# Mutations in a nanobody directed at a Streptomyces CBS domain-containing protein

The nanobody covers a surface made up of one face of a helix, nearby strands and several loops on its target, a CBS domain-containing protein from Streptomyces. All structures and binding effects described here are computed predictions, not experimental measurements.

Target sequence: MTPVQTRSDHPSTPPTADPHVWADMTVEVALAVMHGARTARLIILDADGRRTGLVTRTQLTGFRASPAYTDRARLSELSPAQAAPRP

Starting nanobody: EVQLVESGGGLVRAGGSLRLSCAASLRVFTSPGATMGWFRQDPGKEREFVAAILLSVGLTSYPDSVKGRFTISKDNARNAVYLQMNNLKPEDTAVYYCAVVAKDSRDGVMKLYWGQGTQVTVSS

Numbering is sequential along each chain, not by an antibody scheme, and residues belong to the nanobody unless assigned to the target. Initially, Phe39, Ala99 and Val101 gather around target Trp22, while Thr35, Ala52 and Ser61 meet target Met25. Each variant is built on and compared with the running best, at first the starting design.

## Threonine in place of Gly33, glutamate in place of Met110

Predicted binding is sharply reduced. Gly33, in CDR1, only grazes target His20 and Val33, whereas Met110, in CDR3, lies against target Ala17, Pro19 and His20. The variant cannot be placed reliably. Crowding at position 33 or a charge on a largely nonpolar patch could be responsible.

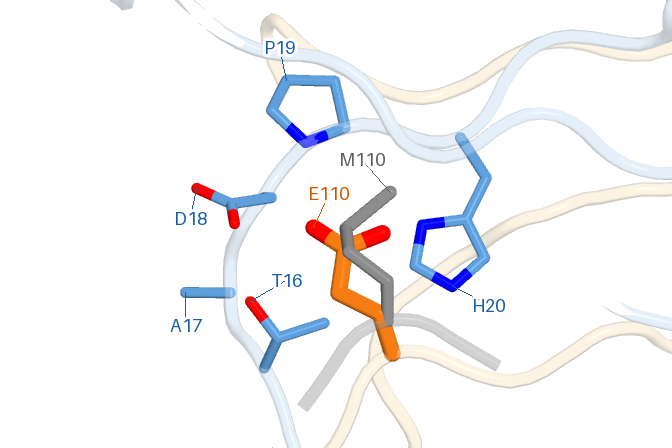
Glutamate (orange) in place of Met110 (gray), overlaid on the earlier pose beside target Thr16 to His20 (blue). Throughout, dashed lines are the polar contacts of just the one model drawn; a bond that most other predictions lack is treated as absent in the text.

## Arginine in place of Gly33, serine in place of Gly108

This variant ranks far worse and has no dependable pose. Both glycines make only marginal contact, Gly108 with target Thr16 and Ala17, so their value may lie in small size or backbone freedom.

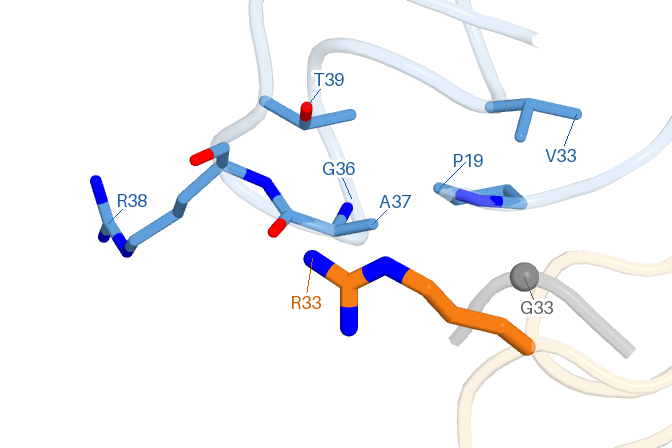
Arginine in place of Gly33, overlaid on the earlier pose near target Val33, Gly36 and Ala37.

## Alanine in place of Val101

Predicted binding is essentially unchanged, and the mutation is not kept. This CDR3 valine rests against target His20 and Trp22, while alanine merely brushes the histidine. That packing apparently contributes little.

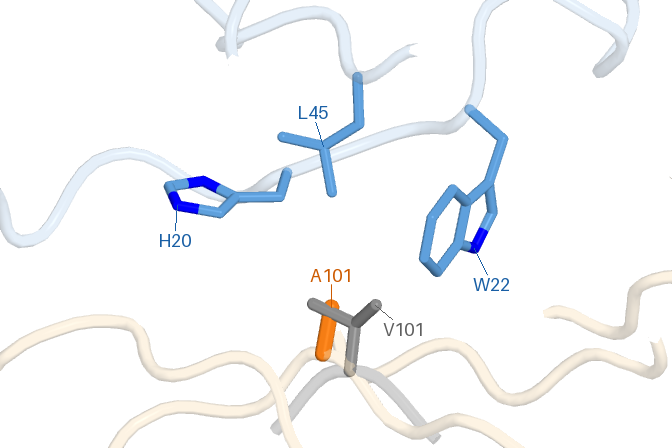
Alanine in place of Val101, with target His20, Trp22 and Leu45.

## Asparagine in place of Gly33, isoleucine in place of Leu112

The pair is predicted to destabilize the complex greatly. Leu112, in CDR3, originally contacts target Gly49, but the new contacts are uncertain. Even a conservative change to isoleucine alters branching, so either mutation could be at fault.

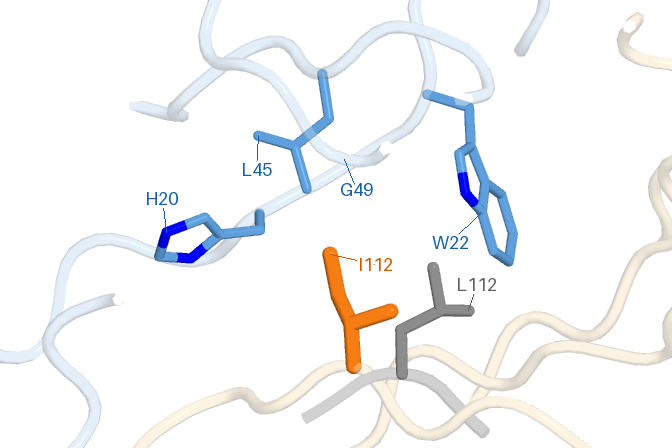
Isoleucine in place of Leu112, with target Trp22, Leu45 and Gly49.

## Tyrosine in place of Pro32, lysine in place of Ala52

The result ranks far worse, with no trustworthy pose. Pro32 of CDR1 sits on the target helix at Gly36 and Ala37, and Ala52 of CDR2 on target Met25. Both replacements need more room, and lysine would bring charge beside a nonpolar side chain.

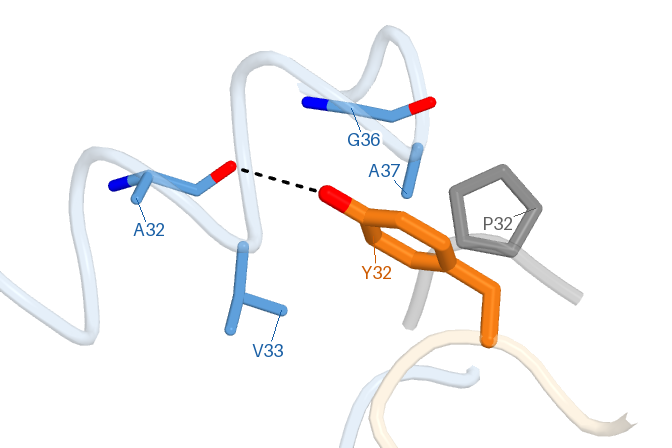
Tyrosine in place of Pro32, with target Ala32, Val33, Gly36 and Ala37.

## Glutamate in place of Gly33, aspartate in place of Ala52

Predicted binding is reduced. The binding geometry is unresolved, but burying carboxylates near target Val33 and Met25 would plausibly cost hydration with little return.

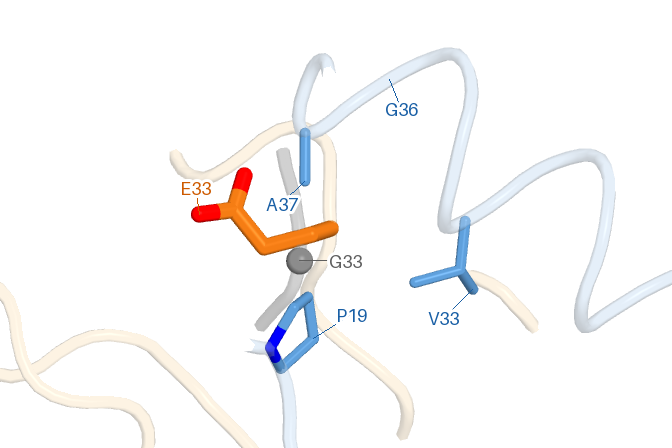
Glutamate in place of Gly33, with target Pro19, Val33, Gly36 and Ala37.

## Tryptophan in place of Ser61, valine in place of Leu112

These mutations are predicted to destabilize the complex severely, leaving its arrangement uncertain. Ser61, in CDR2, touches target Met25 and hydrogen-bonds to the backbone of target Thr26. A bulky indole probably cannot preserve that bond, and valine may fall short of target Gly49.

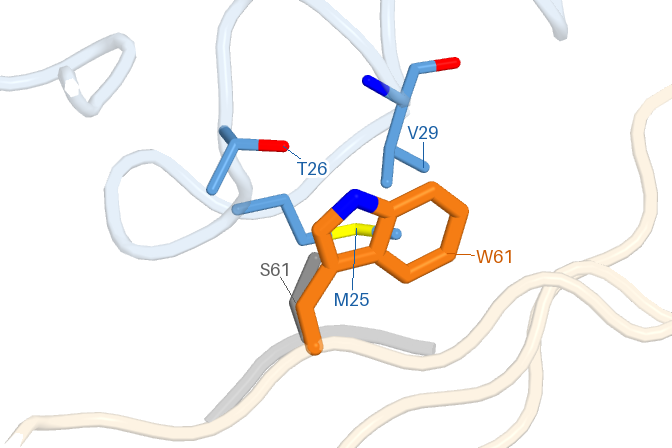
Tryptophan in place of Ser61, overlaid on the earlier pose near target Met25, Thr26 and Val29.

## Valine in place of Gly33, leucine in place of Ala52

This variant ranks worse and lacks a reliable pose. Nonpolar side chains should suit target Val33 and Met25 chemically, which suggests that size or backbone shape is limiting at one or both positions.

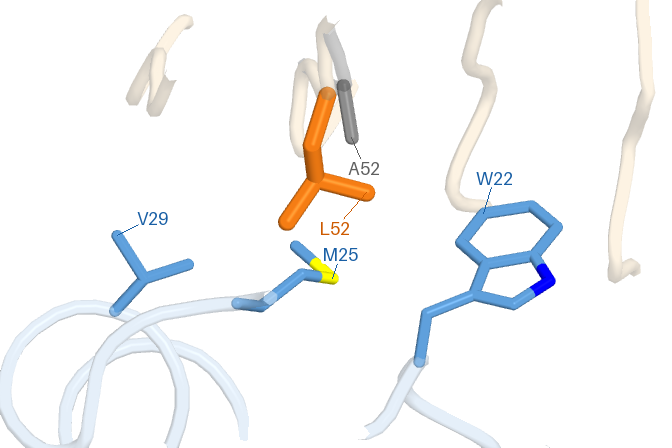
Leucine in place of Ala52, overlaid on the earlier pose near target Trp22, Met25 and Val29.

## Serine in place of Val57, tyrosine in place of Lys111

Predicted binding is improved, and this becomes the running best. Position 57, in CDR2, makes no persistent contact before or after. Lys111, in CDR3, has none either, but tyrosine lies against target Arg7 and hydrogen-bonds to it. Elsewhere, Leu4, Leu112 and Gln116 gain contacts with target Gln5, Ser8 and Pro3, respectively. Engaging the target's N-terminal segment may explain the gain, although neither mutation is tested alone.

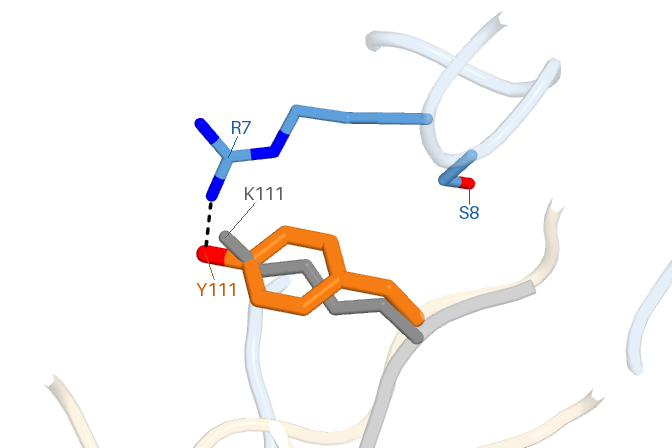
Tyrosine in place of Lys111, with the earlier nanobody overlaid on the new pose near target Arg7 and Ser8.

## Threonine in place of Val101, tryptophan in place of Met110

The variant ranks better, and both mutations are carried forward. Threonine keeps valine's packing and adds a hydrogen bond to target His20. Tryptophan retains methionine's backbone hydrogen bond with target Thr16 and spans target Asp18, Pro19 and Ala37, bridging loop and helix. Either change could outweigh the loss of the hydrogen bonds to target Gln5 and Ser8 and of the Leu112 contact with target Gly49.

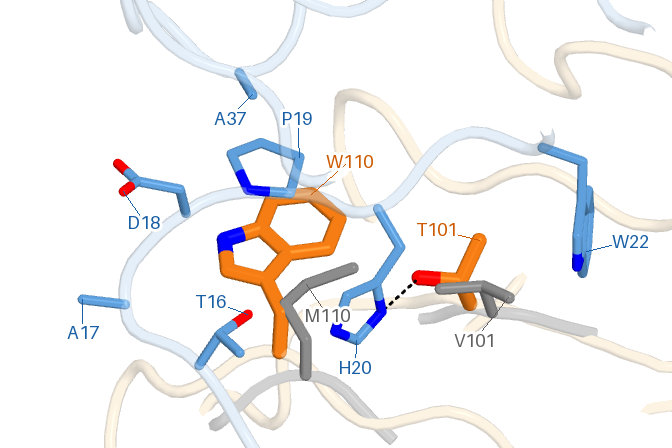
Tryptophan in place of Met110 and threonine in place of Val101, with target Pro19, His20, Trp22 and Ala37.

## Serine in place of Leu112

Predicted binding is greatly reduced. In the running best, leucine rests on target Thr13 and Trp22. Serine hydrogen-bonds to that tryptophan, but the nanobody shifts, breaking the salt bridge between Asp64 and target Arg74. This single mutation suggests that a hydrogen bond cannot replace leucine's nonpolar bulk.

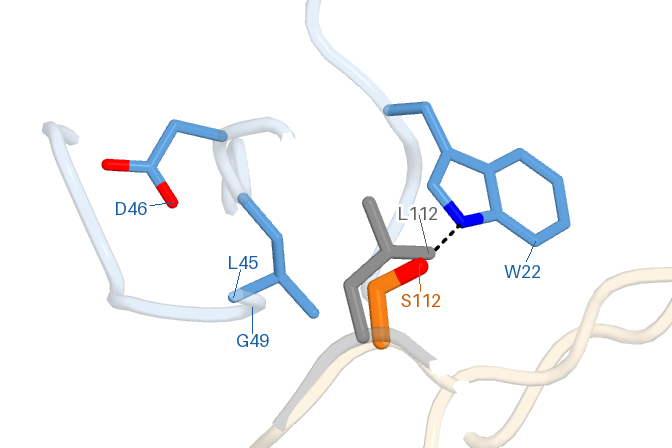
Serine in place of Leu112, with the earlier nanobody overlaid on the new pose near target Trp22, Leu45 and Gly49.

## Tyrosine in place of both Ala52 and Leu112

The double mutant ranks far worse. Tyr52 reaches beyond target Met25 to Trp22, Val29 and the Thr26 backbone, while Tyr112 meets target Trp22, Leu45 and Gly49. However, the pose moves, Ser61 loses its contacts and the Asp64 salt bridge breaks. The larger rings seem to gain contacts by displacing established ones.

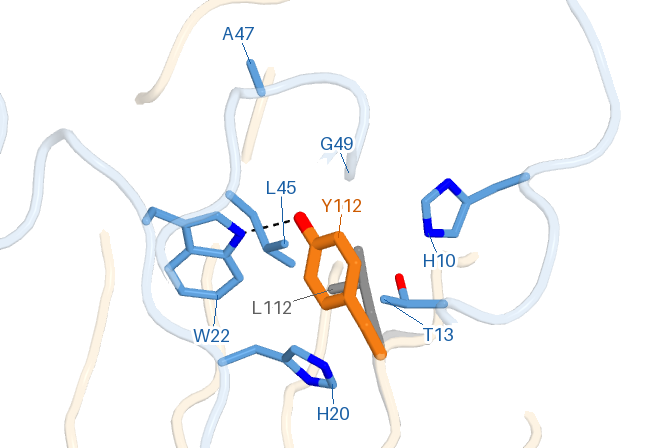
Tyrosine in place of Leu112, with target Thr13, Trp22, Leu45 and Gly49.

## Arginine in place of Asp107, tryptophan in place of Tyr113

Predicted binding is about unchanged, so the running best stands. Position 107 has no lasting contact with either charge, and tryptophan gives up tyrosine's contact with target Thr6. Both CDR3 positions appear peripheral.

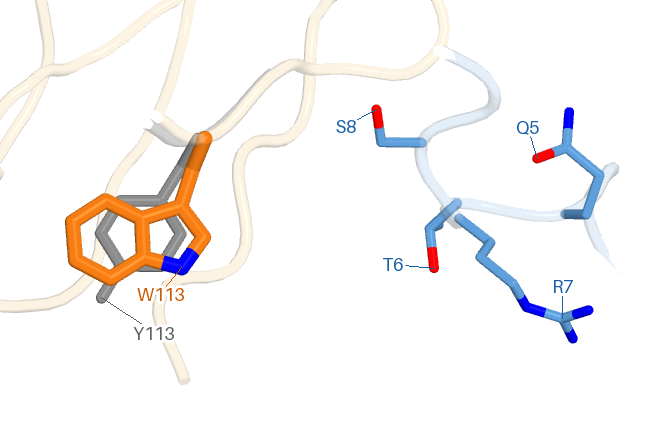
Tryptophan in place of Tyr113, with target Gln5 to Ser8.

## Valine in place of Thr35

This mutation is predicted to stabilize the complex and is kept. The CDR1 side chain lies against target Trp22 and Met25 both before and after. Exchanging a hydroxyl for a methyl preserves shape and probably avoids burying a polar group between hydrophobic neighbours.

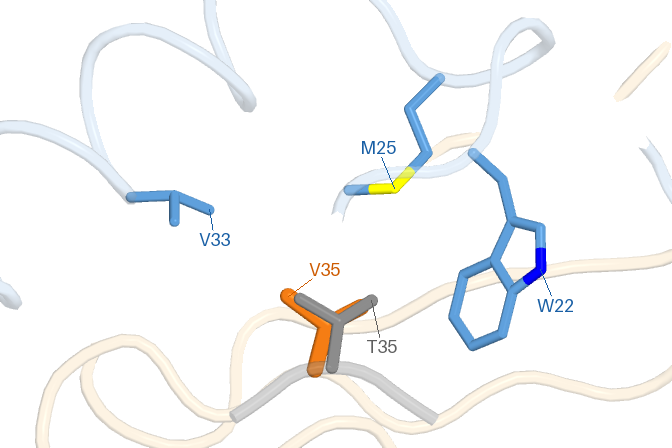
Valine in place of Thr35, with target Trp22, Met25 and Val33.

## Tyrosine in place of Gly33, glycine in place of Leu112

The variant ranks far worse. Tyrosine turns glycine's glancing contact with target Gly36 and Ala37 into packing and a hydrogen bond, but Gly112 abandons target Thr13 and Trp22. The nanobody repositions, separating Val35 from target Met25 and Trp110 from target Ala37. Added bulk and lost packing may both contribute.

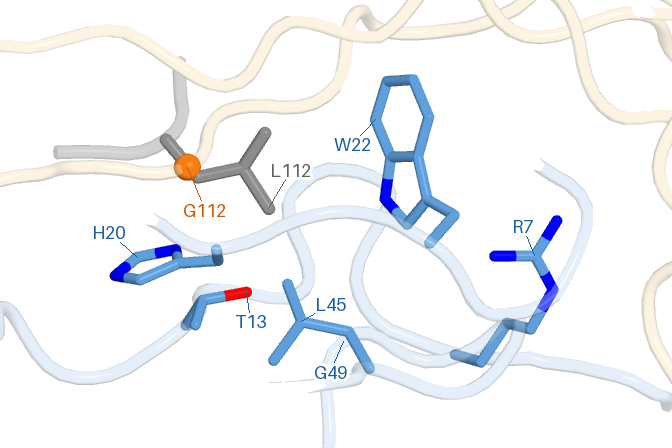
Glycine in place of Leu112, with target Thr13, His20 and Trp22.

## Asparagine in place of Gly33, glycine in place of Leu112

Predicted binding is strongly reduced. Asparagine hydrogen-bonds to the backbone of target Ala37, and the Gly112 backbone to target Thr13. These bonds apparently fail to compensate as leucine's packing disappears and the Thr101 hydrogen bond moves from the side chain of target His20 to its backbone.

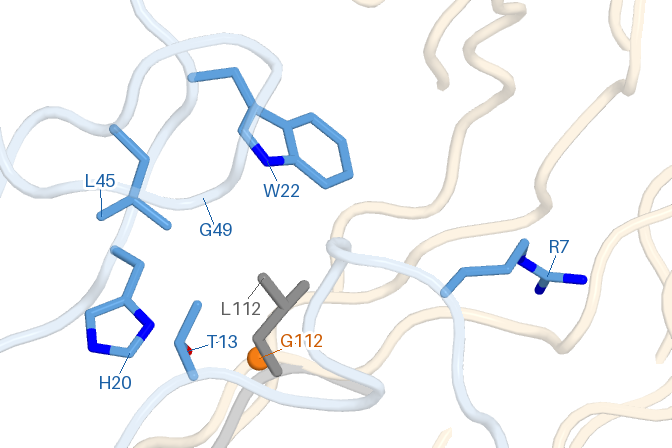
Glycine in place of Leu112, with target Thr13, Trp22 and Leu45.

## Valine in place of Pro32, lysine in place of Thr101

Together these are predicted to destabilize the complex greatly. Valine rests on target Gly36, which proline now only skims. Lysine lies along target His20, Val21 and Trp22, bonding to the histidine's backbone instead of its ring. Tyr62 loses its hydrogen bond to target Arg74, and Trp110 leaves target Ala37. A long, charged side chain may fit poorly here, though losing proline's rigidity could also matter.

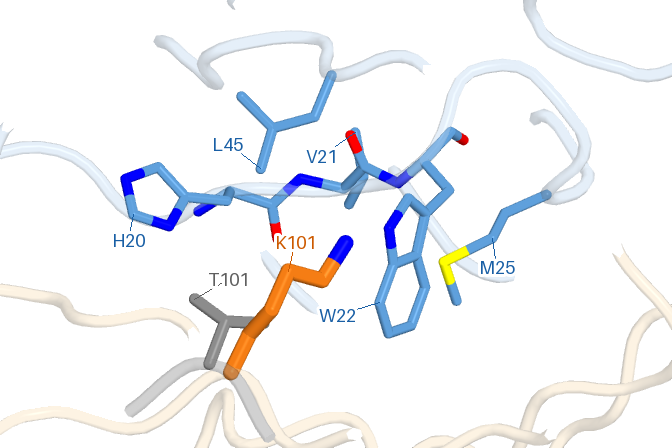
Lysine in place of Thr101, with target His20, Val21 and Trp22.

## Serine in place of both Gly33 and Tyr111

This variant ranks far worse. Ser33 adds hydrogen bonds to the target backbone at Val33 and Ala37. Ser111, however, scarcely reaches target Pro15, on which tyrosine now rests, and Val109 loses target Thr16. A weaker hold on this loop is one plausible cause, and the loss of glycine another.

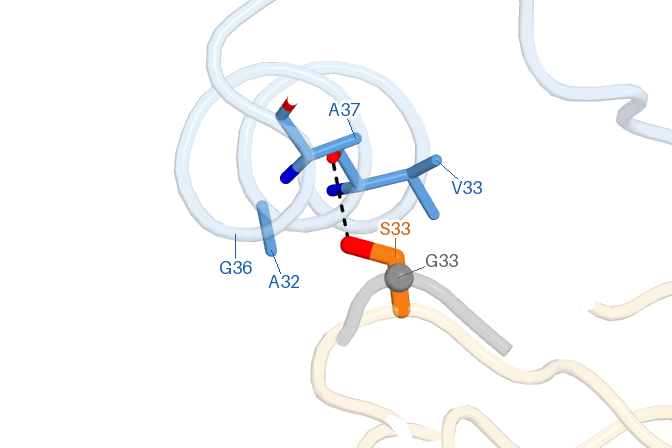
Serine in place of Gly33, with target Ala32, Val33, Gly36 and Ala37.

## The resulting design and the target's preferences

The best design overall carries Val35, Ser57, Thr101, Trp110 and Tyr111. It ranks far better than the start, and its interface is predicted with confidence.

Final nanobody: EVQLVESGGGLVRAGGSLRLSCAASLRVFTSPGAVMGWFRQDPGKEREFVAAILLSSGLTSYPDSVKGRFTISKDNARNAVYLQMNNLKPEDTAVYYCAVTAKDSRDGVWYLYWGQGTQVTVSS

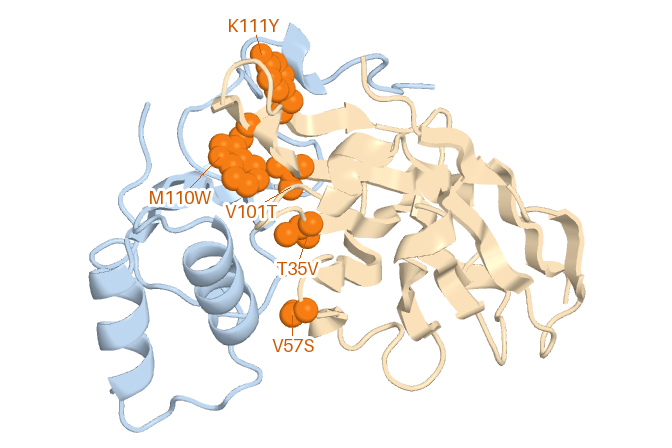
The final complex, with the target pale blue, the nanobody pale orange and the mutated side chains as orange spheres.

The predictions favor a closely fitted nonpolar core around target Trp22 and Met25, supplied by Val35, Phe39, Ala52, Ala99 and Leu112, with Leu54 on the adjacent helix. Polar groups suit positions with a definite partner: Ser61 with the target Thr26 backbone, Thr101 with target His20, and framework Asp64 with target Arg74. Aromatic side chains at 110 and 111 cover the target loop around Pro15 and Pro19, although each arrives alongside another mutation.

The predictions disfavor giving up leucine's packing at 112. Every variant that replaces Gly33 or enlarges Ala52 also ranks worse, as do those with bulk at 61 or charge at 101 or 110, though this evidence comes entirely from paired mutations. Extra contacts and hydrogen bonds appear to be of little value when they disturb the existing fit.